Nanobody variants against glutathione S-transferase GST-6.0

The starting design was a 119-residue nanobody (VHH), modelled against a mostly helical surface of glutathione S-transferase GST-6.0 from Alphaproteobacteria. All structures and effects on binding described here came from computational prediction, not from laboratory measurement.

Target sequence: MAQYTLYCAPNTYAMCAHAVLEEVGADYTIHWVELFTDTPDPAFLAASPHCRTPALLGPDGTVFETGAVALYIAERHPGAGLVIPPDAPRRGTFLQWIHYLASTLQPDVIIQYHPEFYHSGPELQDALKDASMQRLSRVFATLEAALSEGPFFFGANPTVPDFILGTQTLWDVIFPGGDISRYPNITRHREALCQRSSVVNMLAQHHAETALRSGSNA

Starting nanobody: EVQLVESGGGLVQPGGSLRLSCAASNFFLMVYSMSWVRQAPGKGLEWVATIDFLGETKDYVDSVKGRFTISRDNAKKSLYLQMNSLRAEDTAVYYCAKPKLFRDEIDYRGQGTLVTVSS

Computed backbone of the complex, before any changes:
């Protein structure tokens, strides 16, 4: 049995956790799940009470929440260099960016894709999307400034918050005007992260799973 | 907004060659499988070729195998179709097509470039 099992769906926040598992060279398997089904996999439901990915079965039991899963994996593999240690000067800022991405960025990204989680009426869904886009404009301006020396939050090598951010920047629709080009530092960040073999290997597995789900043998 | 701009079409005799180019902008080309599709006069869209995001796996419709080669240059944000041994049946408007992320369905296509194979 692998050290970790990641409950994963293609093109979700699970991409972050998957890339971190690849980056640390973990012994893992992917348990591919179907989201938004009336018949969820019982093991997935037990690991993720809201049936959202990622969820992780590890040596200590199950963990959910994107930032928690990513940090948990990274702290168990300190040789990968993804963590600012508790006694280091930048530890507070490291935690700050993890939580900013999980608590400030992610809710507004979710509204862009799933306004129906918040209201059933189409006019109010559109109003929610408009309001969240105004907040996203300020969030991306903050992130753009934070990456001014780049390419990553803490220098030439990525840490946990870089994987959390990088996953979401693949979704161009979340940027004002649908266009990342307004954010050259975030663009540089995405390009640098996606050159890593960990991210390439993760993307390849998500492409392969999506092809299997389509049922296409062409 | 996503832009795909095709070029390189023209009039060519049977047995000739053309190289089509597609310039991609306003999306992250590197993470997408990309396709060429074509539309002959009075016909529907026909899938021609697909190349995976790494450029390692290439698939072609049977009628062009051995004659057409799809390629990509992610650094130049470009997709190519080398067309050799052209036949009259290859006459069509050729489109570069972007799928939705991790999907097969077309999300965007360009304006197209006309290829006419005629003696």
């Amino acid at each position: 049995m692998a050290q970790y099992t990641l409950y994963c769906a293609p093109n979700t926040y699970a991409m972050c956790a998957h890339a971190v598992l690849e980056e640390v060279g973990a012994d893992y398997t992917i348990h591919w799940v179907e989201l938004f089904t009336d018949t969820p996999d019982p093991a997935f439901l037990a690991a993720s009470p809201h049936c959202r990915t990622p969820a992780l079965l590890g040596p200590d039991g199950t963990v959910f929440e994107t930032g928690a899963v990513a940090l948990y994996i990274a702290e168990r593999h300190p040789g990968a260099g993804l963590v600012i240690p508790p006694d280091a000067p930048r530890r507070g800022t490291f935690l700050q960016w993890i939580h900013y991405l999980a608590s400030t960025l992610q809710p507004d990204v979710i509204i862009q894709y799933h306004p129906e989680f918040y209201h059933s009426g189409p006019e109010l869904q559109d109003a929610l999307k408009d309001a969240s886009m105004q907040r996203l404009s300020r969030v991306f301006a903050t992130l753009e400034a934070a990456l001014s020396e780049g390419p990553f939050f803490f220098g030439a090598n990525p840490t946990v918050p870089d994987f959390i951010l990088g996953t979401q920047t693949l979704w161009d629709v979340i940027f004002p005007g649908g266009d990342i080009s307004r954010y050259p530092n975030i663009t540089r960040h995405r390009e640098a992260l996606c050159q890593r073999s960990s991210v390439v290997n993760m993307l390849a597995q998500h492409h392969a799973e999506t092809a299997l789900r389509s049922g296409s043998n062409a | 907004e996503v832009q795909l701009v095709e070029s390189g079409g023209g009039l060519v005799q049977p047995g000739g060659s053309l190289r089509l180019s597609c310039a991609a902008s306003n999306f992250f080309l590197m993470v997408y499988s990309m396709s060429w599709v074509r539309q002959a006069p009075g016909k529907g869209l026909e899938w021609v070729a697909t190349i995976d995001f790494l450029g390692e796996t290439k698939d072609y419709v049977d009628s062009v195998k051995g004659r057409f080669t799809i390629s990509r240059d992610n650094a130049k944000k470009s997709l190519y179709l080398q067309m050799n041994s052209l036949r009259a049946e290859d006459t069509a408007v050729y489109y570069c097509a972007k799928p939705k992320l991790f999907r097969d369905e077309i999300d965007y296509r360009g304006q197209g470039t006309l290829v006419t194979v005629s003696s």

Residues were numbered sequentially along each chain, not by an antibody scheme. In the binder's CDR1, F28 lay against target L170, R190, E191 and C194, and M30 also met target C194. Binder V31 touched target L203 and made a backbone hydrogen bond to target H207. In CDR2, F53 covered target V200, L203, A204 and H207, with its neighbour L54 resting on target V200. In CDR3, L101 met target L170, while F102 sat among target N11, M15, L203, H206, H207 and T210, its backbone hydrogen bonded to T210. Each variant was compared with its parent sequence, the best design up to that point.

The predicted effect of R103G on target engagement was a large improvement over the starting design. The CDR3 arginine had only grazed target T210, and the glycine did the same, so the contacts did not explain the gain. Removing a bulky charged side chain, or freeing the backbone next to binder F102, may have helped the loop settle. The mutation was carried forward.

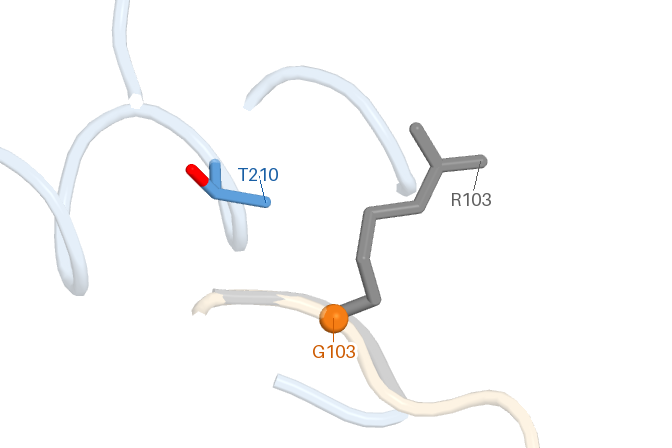
R103G near target T210, with the old side chain in gray, the new residue in orange and the target in blue. The close-ups each come from a single predicted structure, whose polar contacts are dashed; the description keeps to bonds found in a majority of the models.

After F28W, the computed affinity was far lower than that of the parent sequence. The CDR1 phenylalanine had fitted against target L170, R190, E191 and C194, whereas the tryptophan variant could not be placed reliably. Tryptophan is also aromatic, so its larger double ring may have been too much for this helical patch. F28 was retained.

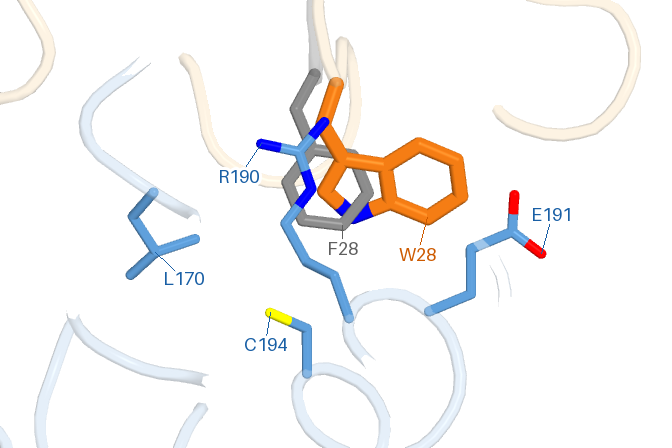
F28W with target L170, R190, E191 and C194.

Mutant L101T showed greatly diminished binding in the prediction. Leucine had given CDR3 a hydrophobic contact with target L170, and with threonine no dependable binding arrangement emerged. A shorter, polar side chain would plausibly cover the target leucine less well. The mutation was dropped.

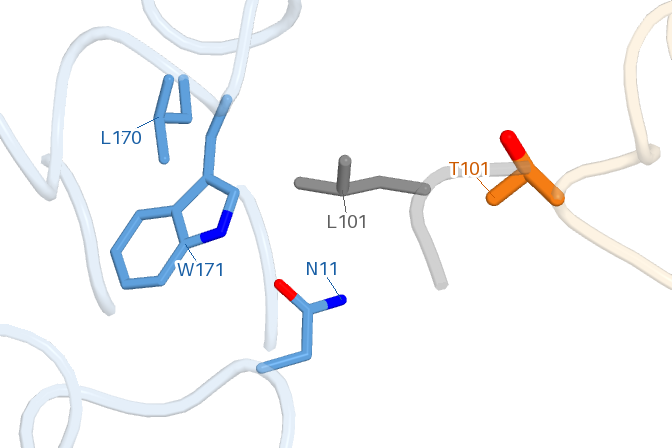
L101T laid onto the parent's pose, with target N11, L170 and W171.

The L54F mutation severely compromised predicted affinity. The CDR2 leucine had rested on target V200, but the phenylalanine variant's position on the target was uncertain. Both side chains are hydrophobic, which suggested a problem of shape, with a rigid ring fitting poorly against the helix. Leucine stayed.

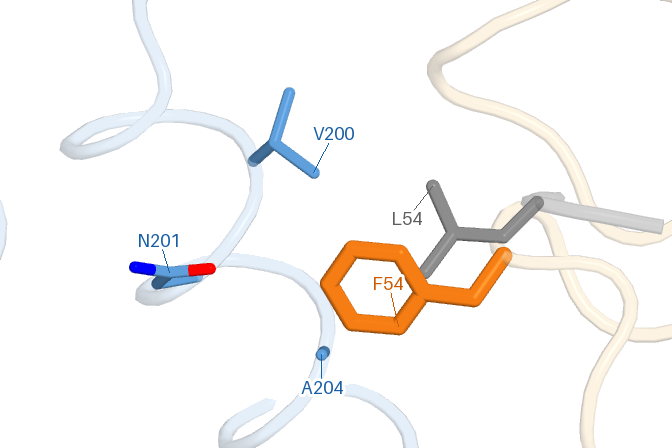
L54F beside target V200, N201 and A204.

F102Y appeared highly detrimental to modelled binding. The CDR3 phenylalanine had been surrounded by target N11, M15, L203, H206, H207 and T210, and the tyrosine variant gave no trustworthy complex. Tyrosine adds only a hydroxyl, which may have lacked either room or a hydrogen-bonding partner to repay the loss of water. The parent sequence was unchanged.

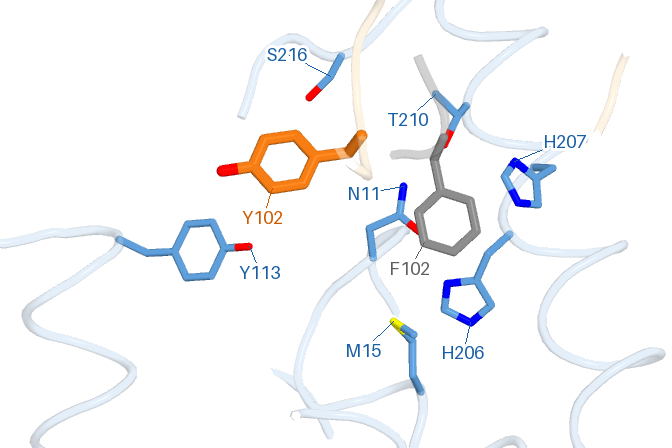
F102Y among target N11, M15, Y113, H206, H207, T210 and S216.

With F53L, predicted binding came out much weaker than for the parent sequence. The CDR2 ring had spanned target V200, L203, A204 and H207, along one face of a helix. The leucine variant had no well-defined placement. Although still hydrophobic, leucine probably lacked the reach and flat surface to cover successive helical turns. F53 was kept.

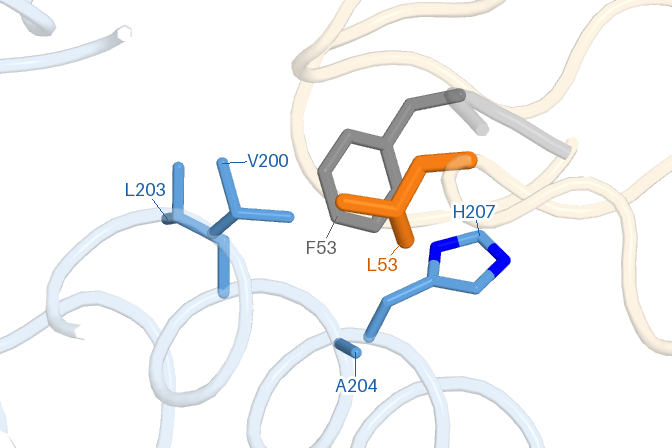
F53L against target V200, L203, A204 and H207.

The computed effect of S33D was improved target engagement. The CDR1 serine had scarcely reached target H207, whereas the aspartate packed against it. A carboxylate can interact favourably with a histidine ring, particularly a protonated one, and this may have contributed, although no hydrogen bond or salt bridge was identified. S33D joined R103G in the parent sequence.

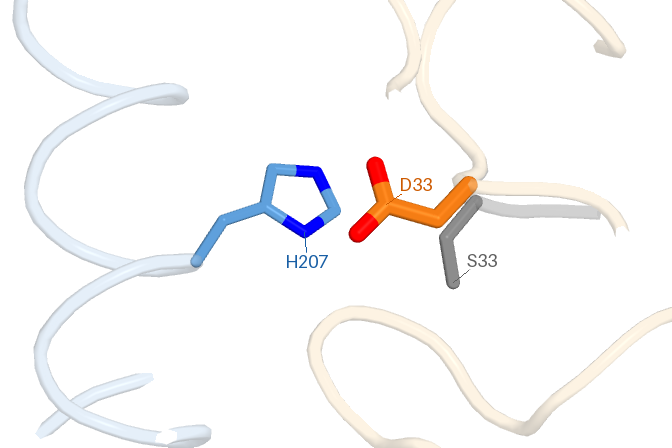
S33D next to target H207.

After F102L, affinity was predicted to be far lower. The leucine still touched target N11, H206 and H207 and kept the backbone hydrogen bond to target T210, but it lost the ring's packing against target M15, L203 and T210. Elsewhere, binder L101 gained a backbone hydrogen bond to target N11 and contact with target L170, and binder D104 gained a hydrogen bond to target S214. These additions did not compensate, suggesting that filling the site mattered more than bonds around its edge. The mutation was not kept.

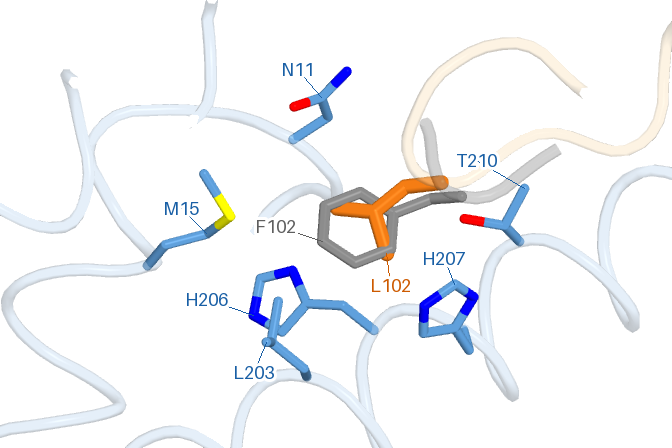
F102L among target N11, M15, L203, H206, H207 and T210.

Mutant D104S showed enhanced binding in the model. The CDR3 aspartate had only brushed target S214, and the serine made no consistent contact with the target. Binder F102 also lost its backbone hydrogen bond to target T210, so the contacts did not account for the improvement. Shedding a charge with no clear partner was one possible reason. D104S was carried forward with R103G and S33D.

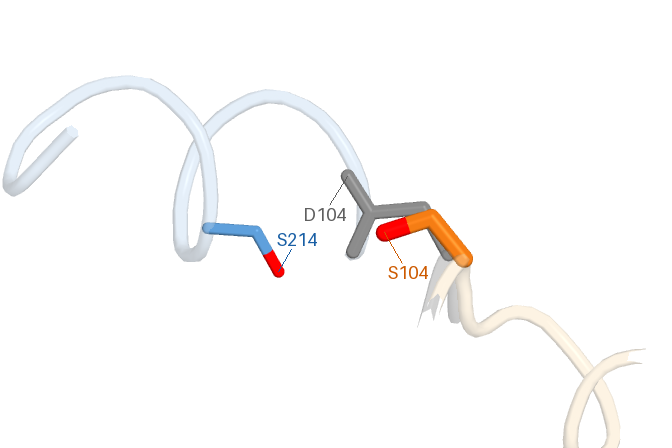
D104S near target S214.

The V31M mutation sharply reduced computed affinity. In the parent sequence, this CDR1 valine lay against target L170 and L203, with its backbone hydrogen bonded to target H207. The methionine variant could not be positioned with confidence. Its longer, flexible side chain may have fitted poorly where compact valine met the target leucines. Valine was retained.

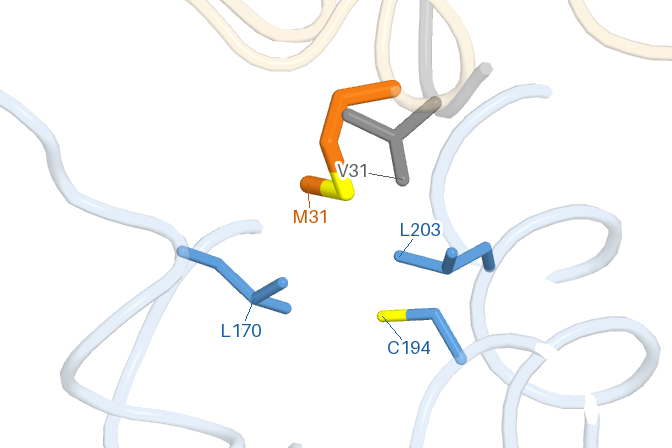
V31M with target L170, C194 and L203.

F102R appeared very damaging to predicted binding. The phenylalanine's contacts with target N11, M15, L203, H206, H207 and T210 gave way to an unresolved interface. Arginine would put a long, positively charged side chain beside the target's methionine and leucine, where burying it would probably be costly. The variant was set aside.

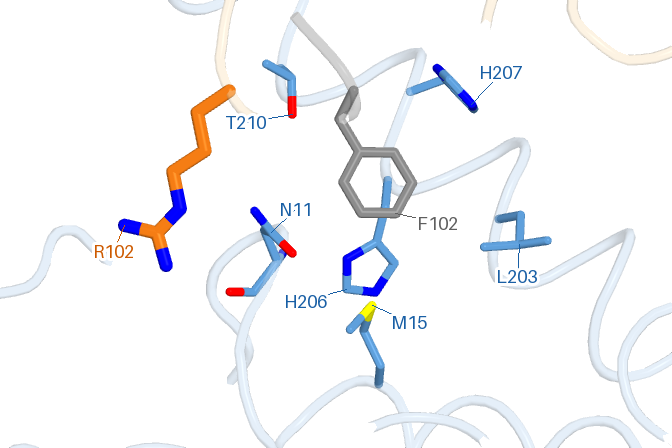
F102R laid onto the parent's pose, with target N11, M15, L203, H206, H207 and T210.

With F102Y, now made in the S33D/R103G/D104S background, modelled binding came out far weaker than for the parent sequence. Phenylalanine had occupied the same site between target M15 and the helix bearing H207, and tyrosine again yielded no reliable placement. The intervening mutations had apparently done nothing to accommodate the hydroxyl. F102 stayed.

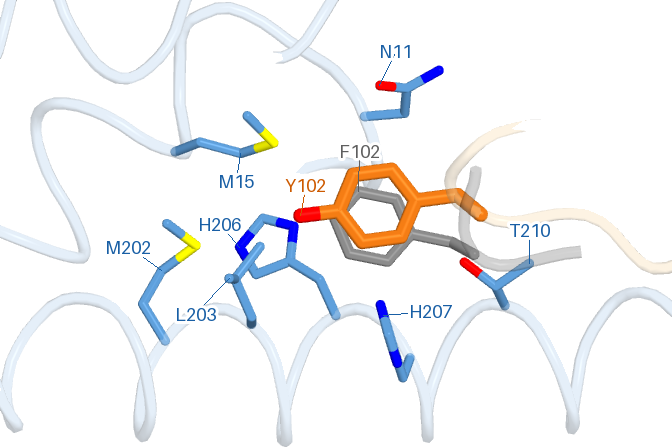
F102Y among target N11, M15, M202, L203, H206, H207 and T210.

The predicted effect of V31L was a large reduction in target engagement. Leucine preserved the valine's contacts with target L170 and L203 and its backbone hydrogen bond to target H207. However, binder F28 lost contact with target L170, and binder F53 with target V200. The longer side chain may have pushed these rings away from the surface, an interpretation that also fitted V31M. The mutation was discarded.

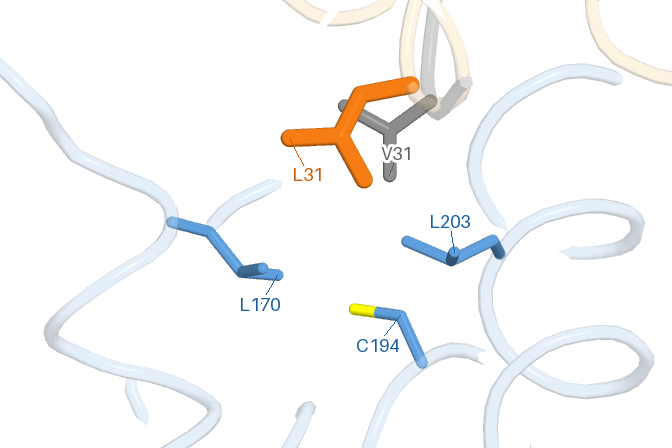
V31L with target L170, C194 and L203.

After F27N, the expected affinity was much lower. This CDR1 phenylalanine had made only glancing contact with target D172, yet the asparagine variant had no dependable position on the target. Direct contact did not explain so large a loss. The ring may instead have supported the loop shape that presented binder F28. F27 was kept.

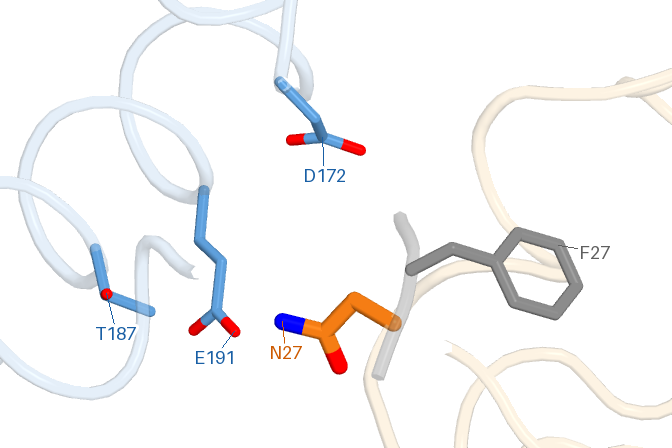
F27N laid onto the parent's pose, with target D172, T187 and E191.

Mutant F102E showed greatly diminished binding in the prediction. Where phenylalanine had nestled among target N11, M15, L203, H206, H207 and T210, glutamate gave no credible bound arrangement. The nearby target histidines apparently could not offset the loss of the ring and the cost of burying a negative charge. The mutation was not adopted.

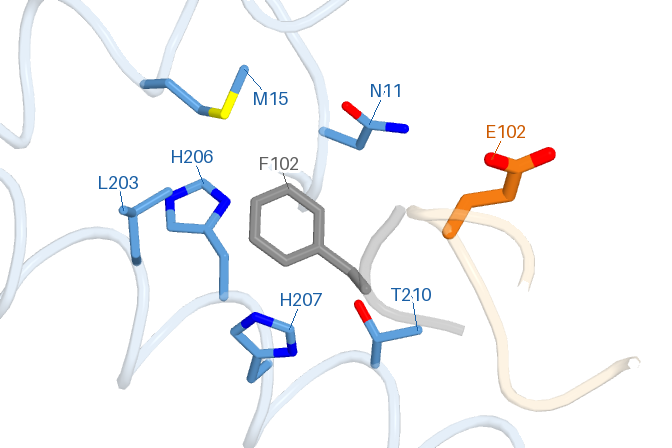
F102E laid onto the parent's pose, with target N11, M15, L203, H206, H207 and T210.

The best design overall was S33D/R103G/D104S. It was predicted to bind far better than the starting design, and its interface was modelled with moderate confidence.

Final nanobody: EVQLVESGGGLVQPGGSLRLSCAASNFFLMVYDMSWVRQAPGKGLEWVATIDFLGETKDYVDSVKGRFTISRDNAKKSLYLQMNSLRAEDTAVYYCAKPKLFGSEIDYRGQGTLVTVSS

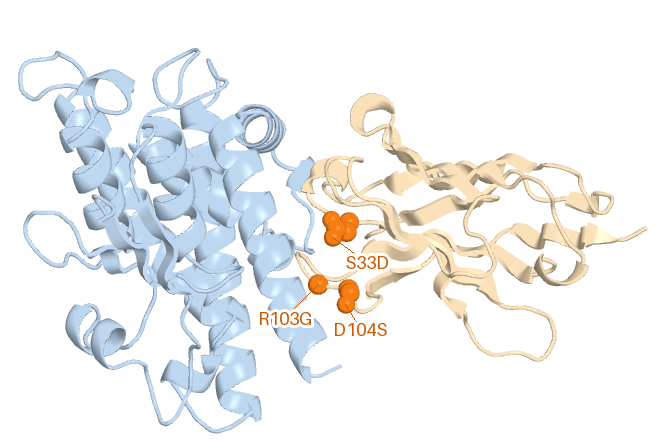
The whole final complex, with the target in pale blue, the binder in pale orange and the side chains that differ from the start as orange spheres.

The predictions favoured a binder that covered the target's helices with closely fitted hydrophobic side chains. Phenylalanine was preferred at binder position 28, against target L170, R190, E191 and C194; at 53, along the target helix from V200 to H207; and at 102, between target N11 and M15 and the stretch from L203 to T210. Compact valine suited position 31, against target L170 and L203, and leucine suited 54, against target V200. Binder M30 touched target C194 but was never varied. Binder F27 and L101 were also preferred over the polar replacements tried, although neither was among the final interface's main contacts.

Around this core, the predictions favoured aspartate at binder position 33, beside target H207, and small uncharged residues in CDR3, with glycine at 103 and serine at 104. They argued against larger side chains at 28, 31 and 54, against trading the rings at 53 or 102 for leucine, and against a hydroxyl or a charge of either sign at 102.